Designing an antibody Fv against RfaH

Target, the transcriptional activator RfaH from Paracoccaceae (possibly a single domain): MTRGSVEEPDELDPRWYVVRSKPHKESFAGANLENQGFQVFLPKLLKTVRHARRTREVRAALFPRYLFVRLDLASGPWRAVMGTYGVSQLVTDGSLPIAAPRGLVESLIAAADPAGVVDLTRELRPGQAVELLSGPLAGQVGRLVALDGAGRARVLLELLGAEREISLPSSELAPTGGRA

Starting Fv: VH: DVQLQESGPSLVKPSQTLSLTCSVTGDSVDRTRWSWIRKFPGNRLEYMGYVYFNGRVYYNPSLKSRISITRDTSKNQYYLDLNSVTTEDTATYYCANISKNYWGQGTLVTVSA VL: DIVLTQSPATLSVTPGNSVSLSCRASQSVEEILHWYQQKSHESPRLLIKFADQSVSGIPSRFSGSGSGTDFTLSINSVETEDFGMYFCQQDFDDLYTFGGGTKLEIK

In silico complex, binder last:
């Protein structure tokens, strides 16, 4: 059993933390955080949209309303994150920011193209327990809430000490008992 | 105080590679986006690309096959390589950190036979 | 590719008068649009960030407005040091581009 506990890793390196943006303001929040000197990562996916009888691809947030910021809680002015335009809150346990699981954001960065876009595809059924097969969340288990007509799935997953509904490409999921 | 200084040749022959260095003092090249921008003789600006943490890069699609931006954190420098230049690449080249509003002085590079 | 179109290409003005410069994006960039001034032989100077946010050290006669696709830089009571090139720039979704510029010149 490794020290996978979230309590007190004795590491000096900065860690990644989770920012909740205002609705539809993920890019705006990210840009304002970078303007203040923070390192930011906003993972994206390609999404096909139809508007006014036109079809095009747009880049949308992989986790709607969420992006990541790299913070050194010991020395940096991390409370400035909460006052940044476009930011609703920095995810905390009541008083201190909760770090993303070690390796999670790094895996997302490694899986993303230079523009931050991650691409995966699979098929699933609503209501079933599902395991993430690939990508940075591989091995996590959640409950499939819904599929949409654009190849995305909403999955209820315990993440960062709380239950979160996450929107992912359905290709990243398999029914429980799927091959890992 | 943060300073950015471009260095490299002022004259490059067509078909060769234009190579520039940006030396940064007062801040680290490993934390935020570090960019190259150029100004053409007609005063048009073109954003060329950046390097970010973990070696992430963005290149202007019009330059994608010819451009490379890299860095050396031990020297606190980052670099532009532009391959297969033509006279249309004659411009003043700037290194910059757009987010923090840091700009170098600019260096004129002329591409001529 | 997001294209930024600036108009007019050239604007002649008598010092003391006010002007407005336009920037139009080919698709929404939200509020993630910035304005720069560049004088001859100088590096670009940031005037307005995020469409309408002030920048430390920039005179209050410079102001910005707009969101989505249509943006305006306003200069109230132009001074002689304001003549030069003006550029809009966006960095929405890591697709950075500059507009073609507007030349502000004395008339």
């Amino acid at each position: 059993m490794t020290r996978g506990s979230v309590e007190e890793p004795d590491e000096l390196d900065p860690r990644w933390y989770v920012v909740r943006s205002k609705p539809h303001k993920e890019s705006f929040a990210g840009a304002n955080l970078e303007n203040q000197g923070f390192q930011v990562f906003l993972p994206k996916l390609l999404k096909t949209v139809r508007h006014a009888r036109r079809t095009r691809e747009v880049r949308a947030a992989l986790f709607p309303r969420y992006l990541f910021v790299r913070l050194d809680l010991a020395s940096g002015p991390w409370r400035a994150v909460m006052g940044t335009y476009g930011v609703s809150q920095l995810v905390t346990d009541g008083s201190l920011p909760i770090a993303a699981p070690r390796g999670l954001v790094e895996s997302l960065i490694a899986a993303a193209d230079p523009a931050g876009v991650v691409d995966l595809t699979r098929e699933l059924r609503p209501g079933q327990a599902v395991e993430l097969l690939s990508g940075p969340l591989a091995g996590q288990v959640g409950r499939l809430v819904a599929l949409d007509g654009a190849g995305r799935a909403r999955v209820l997953l315990e993440l960062l000490g709380a239950e979160r509904e996450i929107s992912l490409p359905s290709s990243e999921l398999a029914p429980t008992g799927g091959r890992a | 105080d943060v300073q950015l200084q471009e260095s490299g040749p002022s004259l490059v022959k067509p078909s060769q590679t234009l190579s520039l260095t940006c030396s940064v003092t007062g801040d680290s090249v490993d934390r935020t986006r570090w960019s190259w921008i150029r100004k053409f003789p007609g005063n048009r600006l073109e954003y060329m690309g950046y390097v970010y943490f973990n070696g992430r890069v963005y290149y202007n699609p019009s330059l994608k096959s010819r451009i490379s931006i890299t860095r050396d954190t031990s020297k606190n420098q980052y670099y532009l390589d532009l391959n297969s230049v033509t006279t249309e690449d004659t411009a003043t080249y700037y290194c910059a950190n757009i987010s923090k509003n840091y700009w170098g002085q600019g260096t004129l590079v002329t591409v001529s036979a | 590719d997001i294209v930024l179109t600036q108009s007019p290409a050239t604007l002649s003005v008598t010092p003391g008068n006010s002007v407005s410069l336009s920037c139009r994006a080919s698709q929404s960039v939200e509020e993630i649009l910035h304005w720069y001034q560049q004088k001859s032989h100088e590096s670009p100077r940031l005037l307005i960030k995020f469409a309408d946010q002030s920048v430390s050290g920039i005179p209050s006669r410079f102001s910005g407005s707009g969101s989505g696709t249509d943006f305006t830089l306003s200069i109230n009571s132009v001074e002689t040091e304001d003549f030069g090139m003006y550029f809009c720039q966006q960095d929405f979704d890591d697709l950075y581009t500059f507009g073609g510029g507007t030349k502000l010149e004395i008339k």

The starting Fv sits over a target helix running through S27, F28, A31, N32, E34 and N35. VL covers much of this helix and reaches K25, K44 and Y85, while VH meets E34 and N35 and extends to W16, G37, V40 and I109. Binder residues are marked VH or VL, unmarked residues are the target's, and numbering is sequential along each chain. Every structure and outcome here is computed, and none comes from a measurement.

Trial 1. VH R56 in CDR-H2 packs against I109. In CDR-L3, VL F92 rests on S27 and VL L95 grazes R59. After VH R56→K, VL F92→L and VL L95→P, does predicted binding go down? Result: No, it goes up, and this variant becomes the current lead. VH K56 hydrogen-bonds to the backbone of A110 and A112 and packs on P114. VL L92 only brushes S27 and K44, and VL P95 makes no lasting contact. VL D93 and VL D94 lose their salt bridges to K44, with VL D93 pairing with R59 instead. Lysine's amine plausibly suits the backbone carbonyls where the target's helix ends, but the three mutations share the credit.

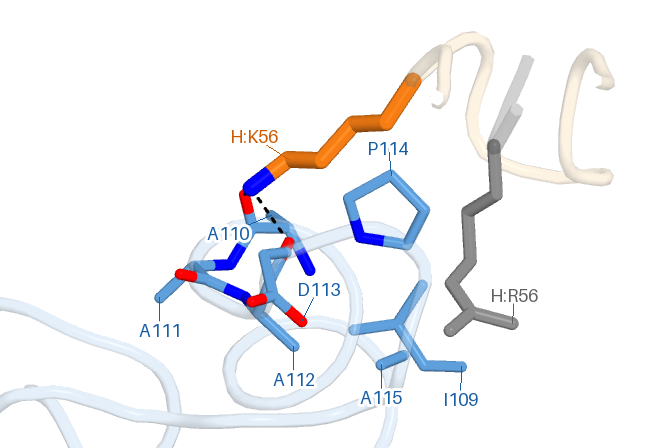
VH R56→K beside target residues I109 to A115, with the old side chain gray, the new one orange and the target blue. Throughout, dashed lines are the polar contacts of just the one model drawn; the description keeps to bonds found in a majority of the models.

Trial 2. VL I32 in CDR-L1 lies against S27 and F28. What does VL I32→Y do to predicted affinity? Result: Affinity falls sharply, and the lead stands. No reliable pose emerges, so there are no new contacts to read. One possibility is that tyrosine is too large for the space against the helix.

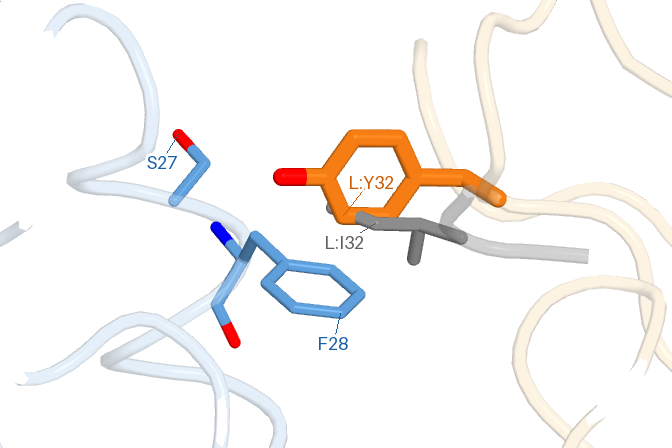
VL I32→Y with target S27 and F28.

Trial 3. VH Y58 in CDR-H2 packs on P114, VH K100 in CDR-H3 skims E34 and G37, and VL D94 in CDR-L3 lightly touches R59 and A115. How do VH Y58→L, VH K100→T and VL D94→S change binding? Result: They boost predicted binding, and all three are carried forward. VH L58 still packs on P114, VH T100 stays at the edge of the interface, and VL S94 makes a hydrogen bond to R59 through its own backbone. Elsewhere, the VH T32 backbone bonds to Q39 and VH F53 gains F41. Smaller side chains may let the loops settle better, though no single mutation is isolated.

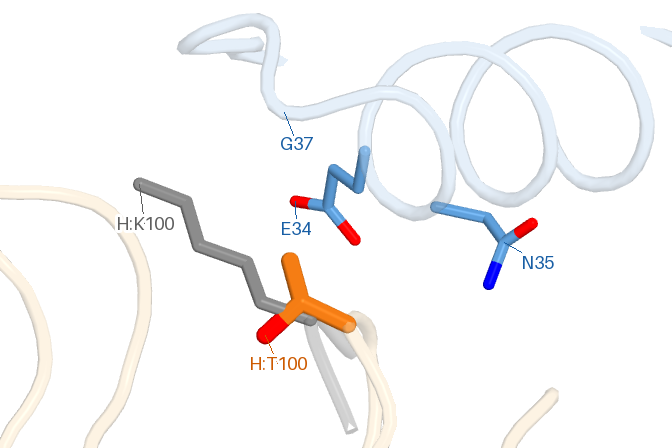
VH K100→T with target E34, N35 and G37.

Trial 4. VH R31 in CDR-H1 bonds to the G37 backbone and packs on Q39. VL E31 in CDR-L1 forms a salt bridge with K25 and packs on F28, while VL L92 brushes S27 and K44. With VH R31→I, VL E31→F and VL L92→I, is the variant better, worse or the same as the current lead? Result: Much worse in predicted binding, so it is dropped. VH I31 loses hold of the target, and the VH T32 bond to Q39 goes too. VL F31 keeps F28 but cannot pair with K25, and VL I92 packs on S27. Losing arginine's reach to the polar G37–Q39 loop is a plausible cost, but the VL mutations may contribute.

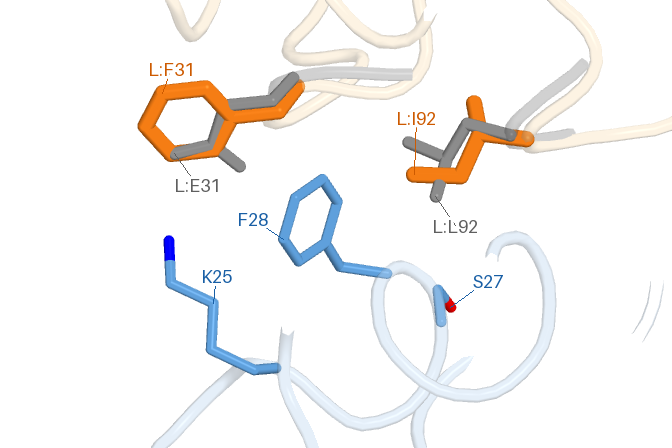
VL E31→F and VL L92→I with target K25, S27 and F28.

Trial 5. VL S94 bonds to R59 through its backbone. Is VL S94→W likely to harm binding? Result: Yes, it is predicted to be harmful, and serine stays. Tryptophan barely reaches R59, and the backbone bond is gone. VH Y50 and VH Y52 lose contacts with P114, and VH T32 with Q39. New bonds from VH Y52 to E34 and V40, and from VH K56 to I109, apparently do not compensate. The bulky ring probably disturbs how the neighboring loops sit.

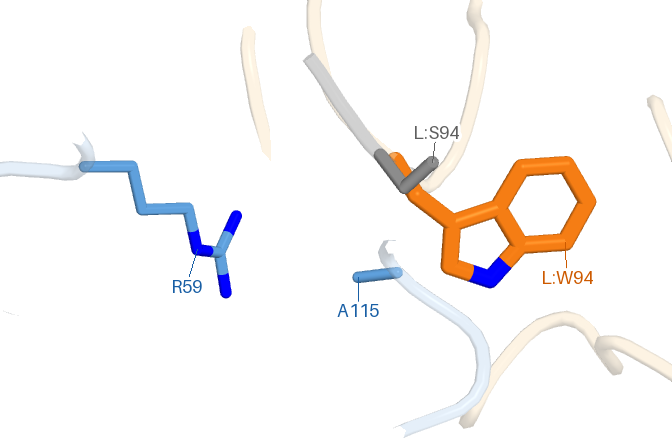
VL S94→W with target R59 and A115.

Trial 6. VH F53 in CDR-H2 packs against W16, Q39, F41 and I109. Would VH F53→L hurt how the binder sticks? Result: No, it is predicted to help, and the variant becomes the current lead. Leucine keeps only I109, and the backbone bond to Q39 passes from VH T32 to VH R31. The contacts do not clearly explain the gain. A smaller hydrophobic side chain may simply fit more easily, even though it touches less.

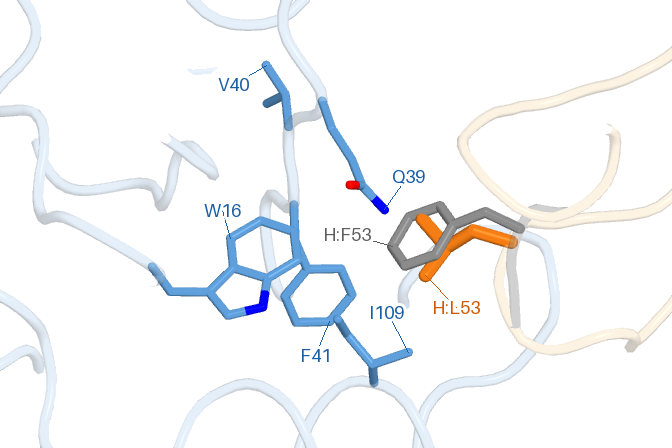
VH F53→L with target W16, Q39, V40, F41 and I109.

Trial 7. In CDR-H3, the VH S99 backbone bonds to N35, and VH T100 skims E34, N35 and G37. VL L92 lightly touches S27 and K44. After VH S99→Y, VH T100→D and VL L92→F, does predicted binding go down? Result: Yes, steeply, and none is kept. VH Y99 retains the N35 bond and packs on E34, VH D100 remains peripheral, and VL F92 packs on S27. The VH D30 backbone also gains a bond to Q39. These contacts do not account for the drop, although aspartate near the acidic E34, or crowding by tyrosine, could be costly.

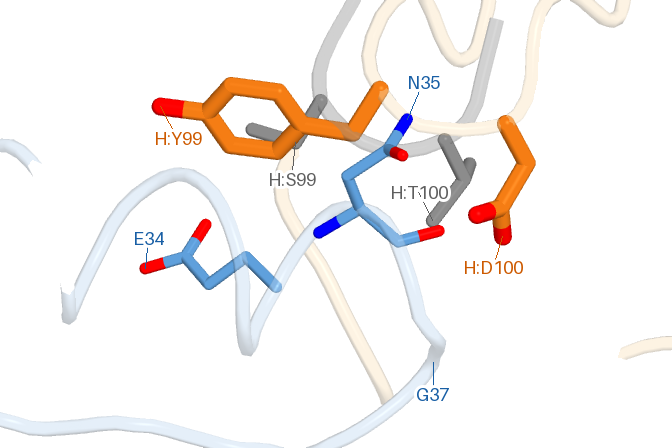
VH S99→Y and VH T100→D with target E34, N35 and G37.

Trial 8. VH Y50 in CDR-H2 packs on P114 and bonds to its backbone, VH S99 bonds to N35, and VL D93 packs and forms a salt bridge with R59. What do VH Y50→Q, VH S99→T and VL D93→E do to predicted affinity? Result: Affinity decreases greatly, and the lead is unchanged. The pose shifts, and VH Q50 leaves P114 and only grazes E34. VH T99 still bonds to N35, and VL E93 keeps the salt bridge and adds A115. VH R33 gains contacts with E34 and N35, but VH R31 lets go of G37 and Q39. Aromatic rings pack well on proline, so losing the tyrosine is a reasonable but untested explanation.

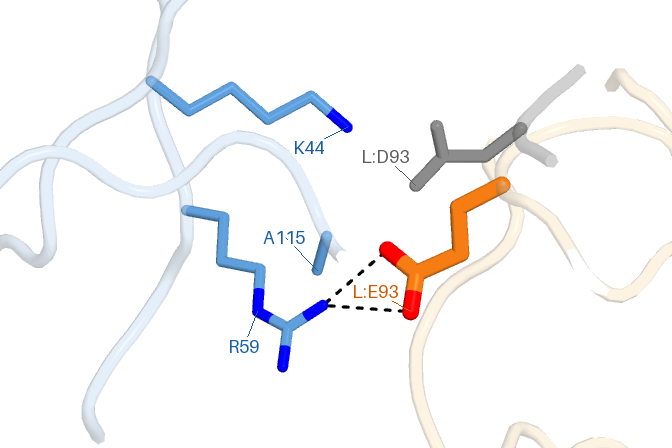
VL D93→E with target K44, R59 and A115, the earlier binder superimposed on the new pose.

Trial 9. VL E31 pairs with K25 and packs on F28. How does VL E31→L change binding? Result: It leaves predicted binding about as it is, and glutamate is retained. Leucine keeps F28 but gives up the salt bridge, and VL D93 stops packing on R59. The charge pair seems dispensable, or is offset by hydrophobic packing. Its loss alone is therefore unlikely to explain trial 4.

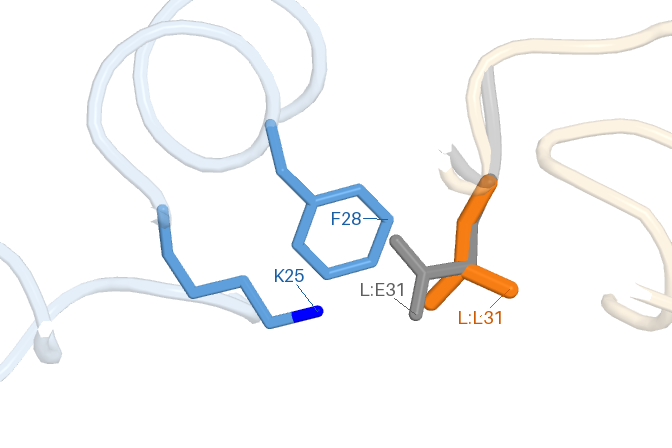
VL E31→L with target K25 and F28.

Trial 10. VL Q53 in CDR-L2 hydrogen-bonds to N32 and packs on Y85. Is the VL Q53→P variant better, worse or the same as the current lead? Result: Far worse in predicted binding, and it is set aside. Proline loses N32 and scarcely touches Y85. VL K49 gains packing on N35, but the contacts of VH R31 with the Q39 side of the site thin out, VH S99 loses N35, and VL I32 loses A31. Proline has no amide side chain and restricts the backbone, and either change could unsettle the fit along the helix.

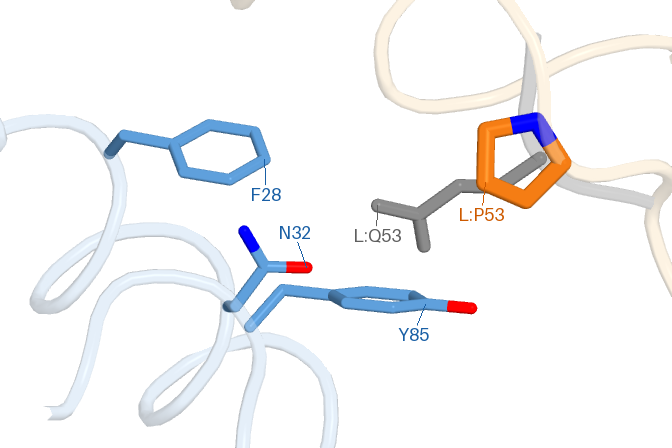
VL Q53→P with target F28, N32 and Y85.

Trial 11. VL D93 packs on R59 and forms a salt bridge with it. Is VL D93→N likely to harm binding? Result: No, it is predicted to be roughly neutral, and the lead stays. Asparagine only brushes R59, and VL I32 loses A31. This salt bridge seems to add little, perhaps because water competes well for the charged groups.

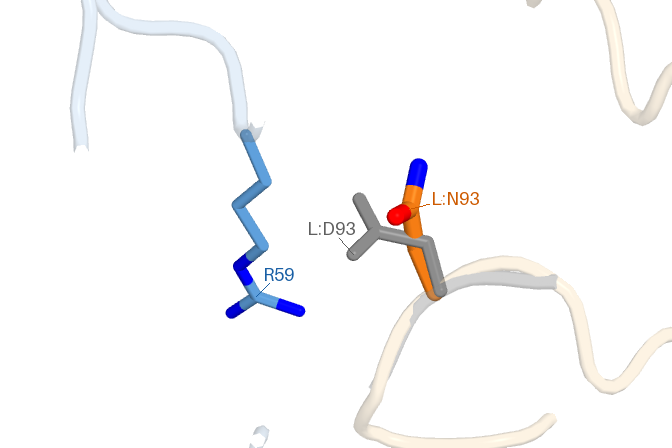
VL D93→N with target R59.

Trial 12. VH N54 in CDR-H2 packs on I109 and bonds to the backbone of I109 and A112. Would VH N54→T hurt how the binder sticks? Result: Yes, it is predicted to hurt, so asparagine remains. Threonine keeps the packing but loses the hydrogen bonds. VH L53 gains Q39, while VH R31 loses its backbone bond there and VL D93 stops packing on R59. The shorter, branched side chain probably cannot reach the backbone groups that asparagine's amide serves.

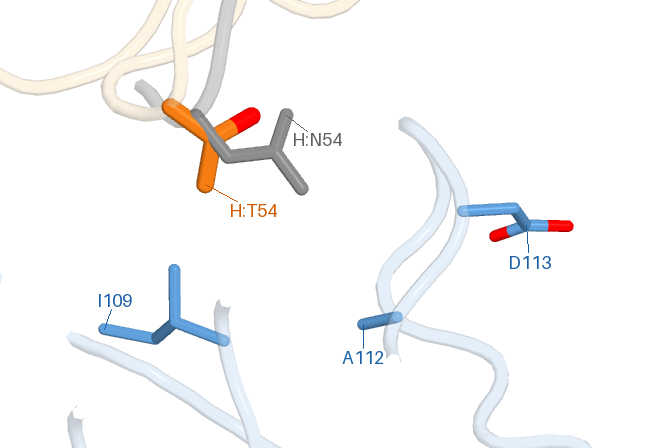
VH N54→T with target I109, A112 and D113.

Trial 13. VH N54 bonds to I109 and A112, and VH V57, also in CDR-H2, grazes P114. VL F50 in CDR-L2 covers F28, A31, N32 and N35. After VH N54→P, VH V57→F and VL F50→L, does predicted binding go down? Result: Yes, by a wide margin, and the lead holds. The pose moves, VH P54 makes no stable contact, VH F57 still only grazes P114, and VL L50 loses N35. VH R31 releases G37 and Q39, although VH L53 gains W16 and Q39 and VH K56 bonds to I109. Losing the asparagine likely contributes, as in trial 12, but its share is unknown.

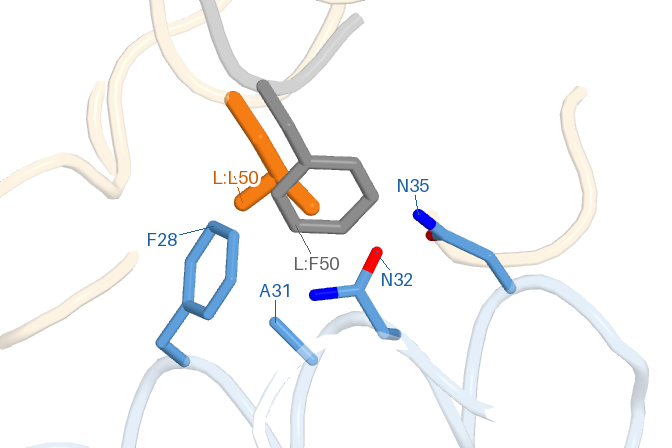
VL F50→L with target F28, A31, N32 and N35.

Trial 14. VH Y52 and VH L58 both pack on P114, and VL F50 lies along the helix from F28 to N35. What do VH Y52→F, VH L58→R and VL F50→H do to predicted affinity? Result: Affinity drops heavily, and the variant is discarded. With no trustworthy pose, contacts offer no explanation. Arginine and histidine bring polar groups to places held by hydrophobic side chains, which may be unfavorable, and the lost tyrosine hydroxyl could also matter.

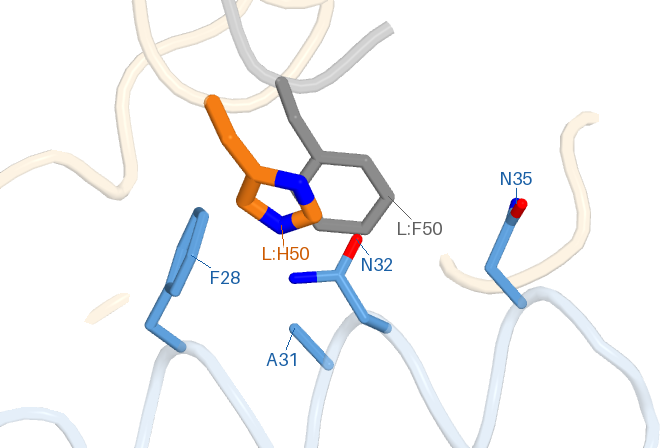
VL F50→H with target F28, A31, N32 and N35.

The best design overall comes from trial 6. It carries VH F53→L, VH R56→K, VH Y58→L, VH K100→T, VL F92→L, VL D94→S and VL L95→P. It is predicted to bind far better than the start, with a confidently modelled interface.

Final Fv: VH: DVQLQESGPSLVKPSQTLSLTCSVTGDSVDRTRWSWIRKFPGNRLEYMGYVYLNGKVLYNPSLKSRISITRDTSKNQYYLDLNSVTTEDTATYYCANISTNYWGQGTLVTVSA VL: DIVLTQSPATLSVTPGNSVSLSCRASQSVEEILHWYQQKSHESPRLLIKFADQSVSGIPSRFSGSGSGTDFTLSINSVETEDFGMYFCQQDLDSPYTFGGGTKLEIK

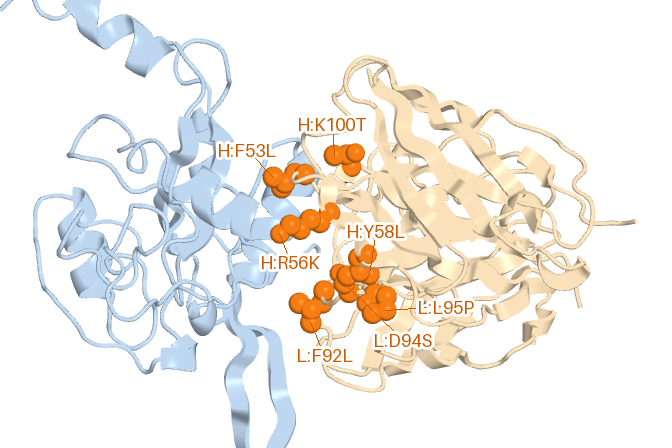
The whole final complex, with the target pale blue, the binder pale orange and side chains that differ from the start as orange spheres.

What does this target want? Along the S27–N35 helix, the predictions favor a compact hydrophobic residue at VL 32 and glutamine at VL 53, which reaches N32 and Y85. The best design also covers this helix with VL F50, pairs VH R33 with E34, and bonds to N35 through VH S99 and VL K49, though none of these is tested alone.

Around I109 to P114, the predictions favor leucine over phenylalanine at VH 53 and asparagine at VH 54 to bond with the target's backbone. With less direct evidence, they favor lysine at VH 56, rings or hydrophobic side chains at VH 50, 52 and 58 around P114, and arginine at VH 31 for G37 and Q39. Near R59, a small serine at VL 94 is preferred to tryptophan.

The salt bridges from VL E31 and VL D93 each appear optional. The predictions argue against large aromatics at VL 32 and VL 94, proline at VL 53, and giving up the amide at VH 54. They also counsel caution with bulk or negative charge in CDR-H3 beside E34, although those mutations appear only in combination.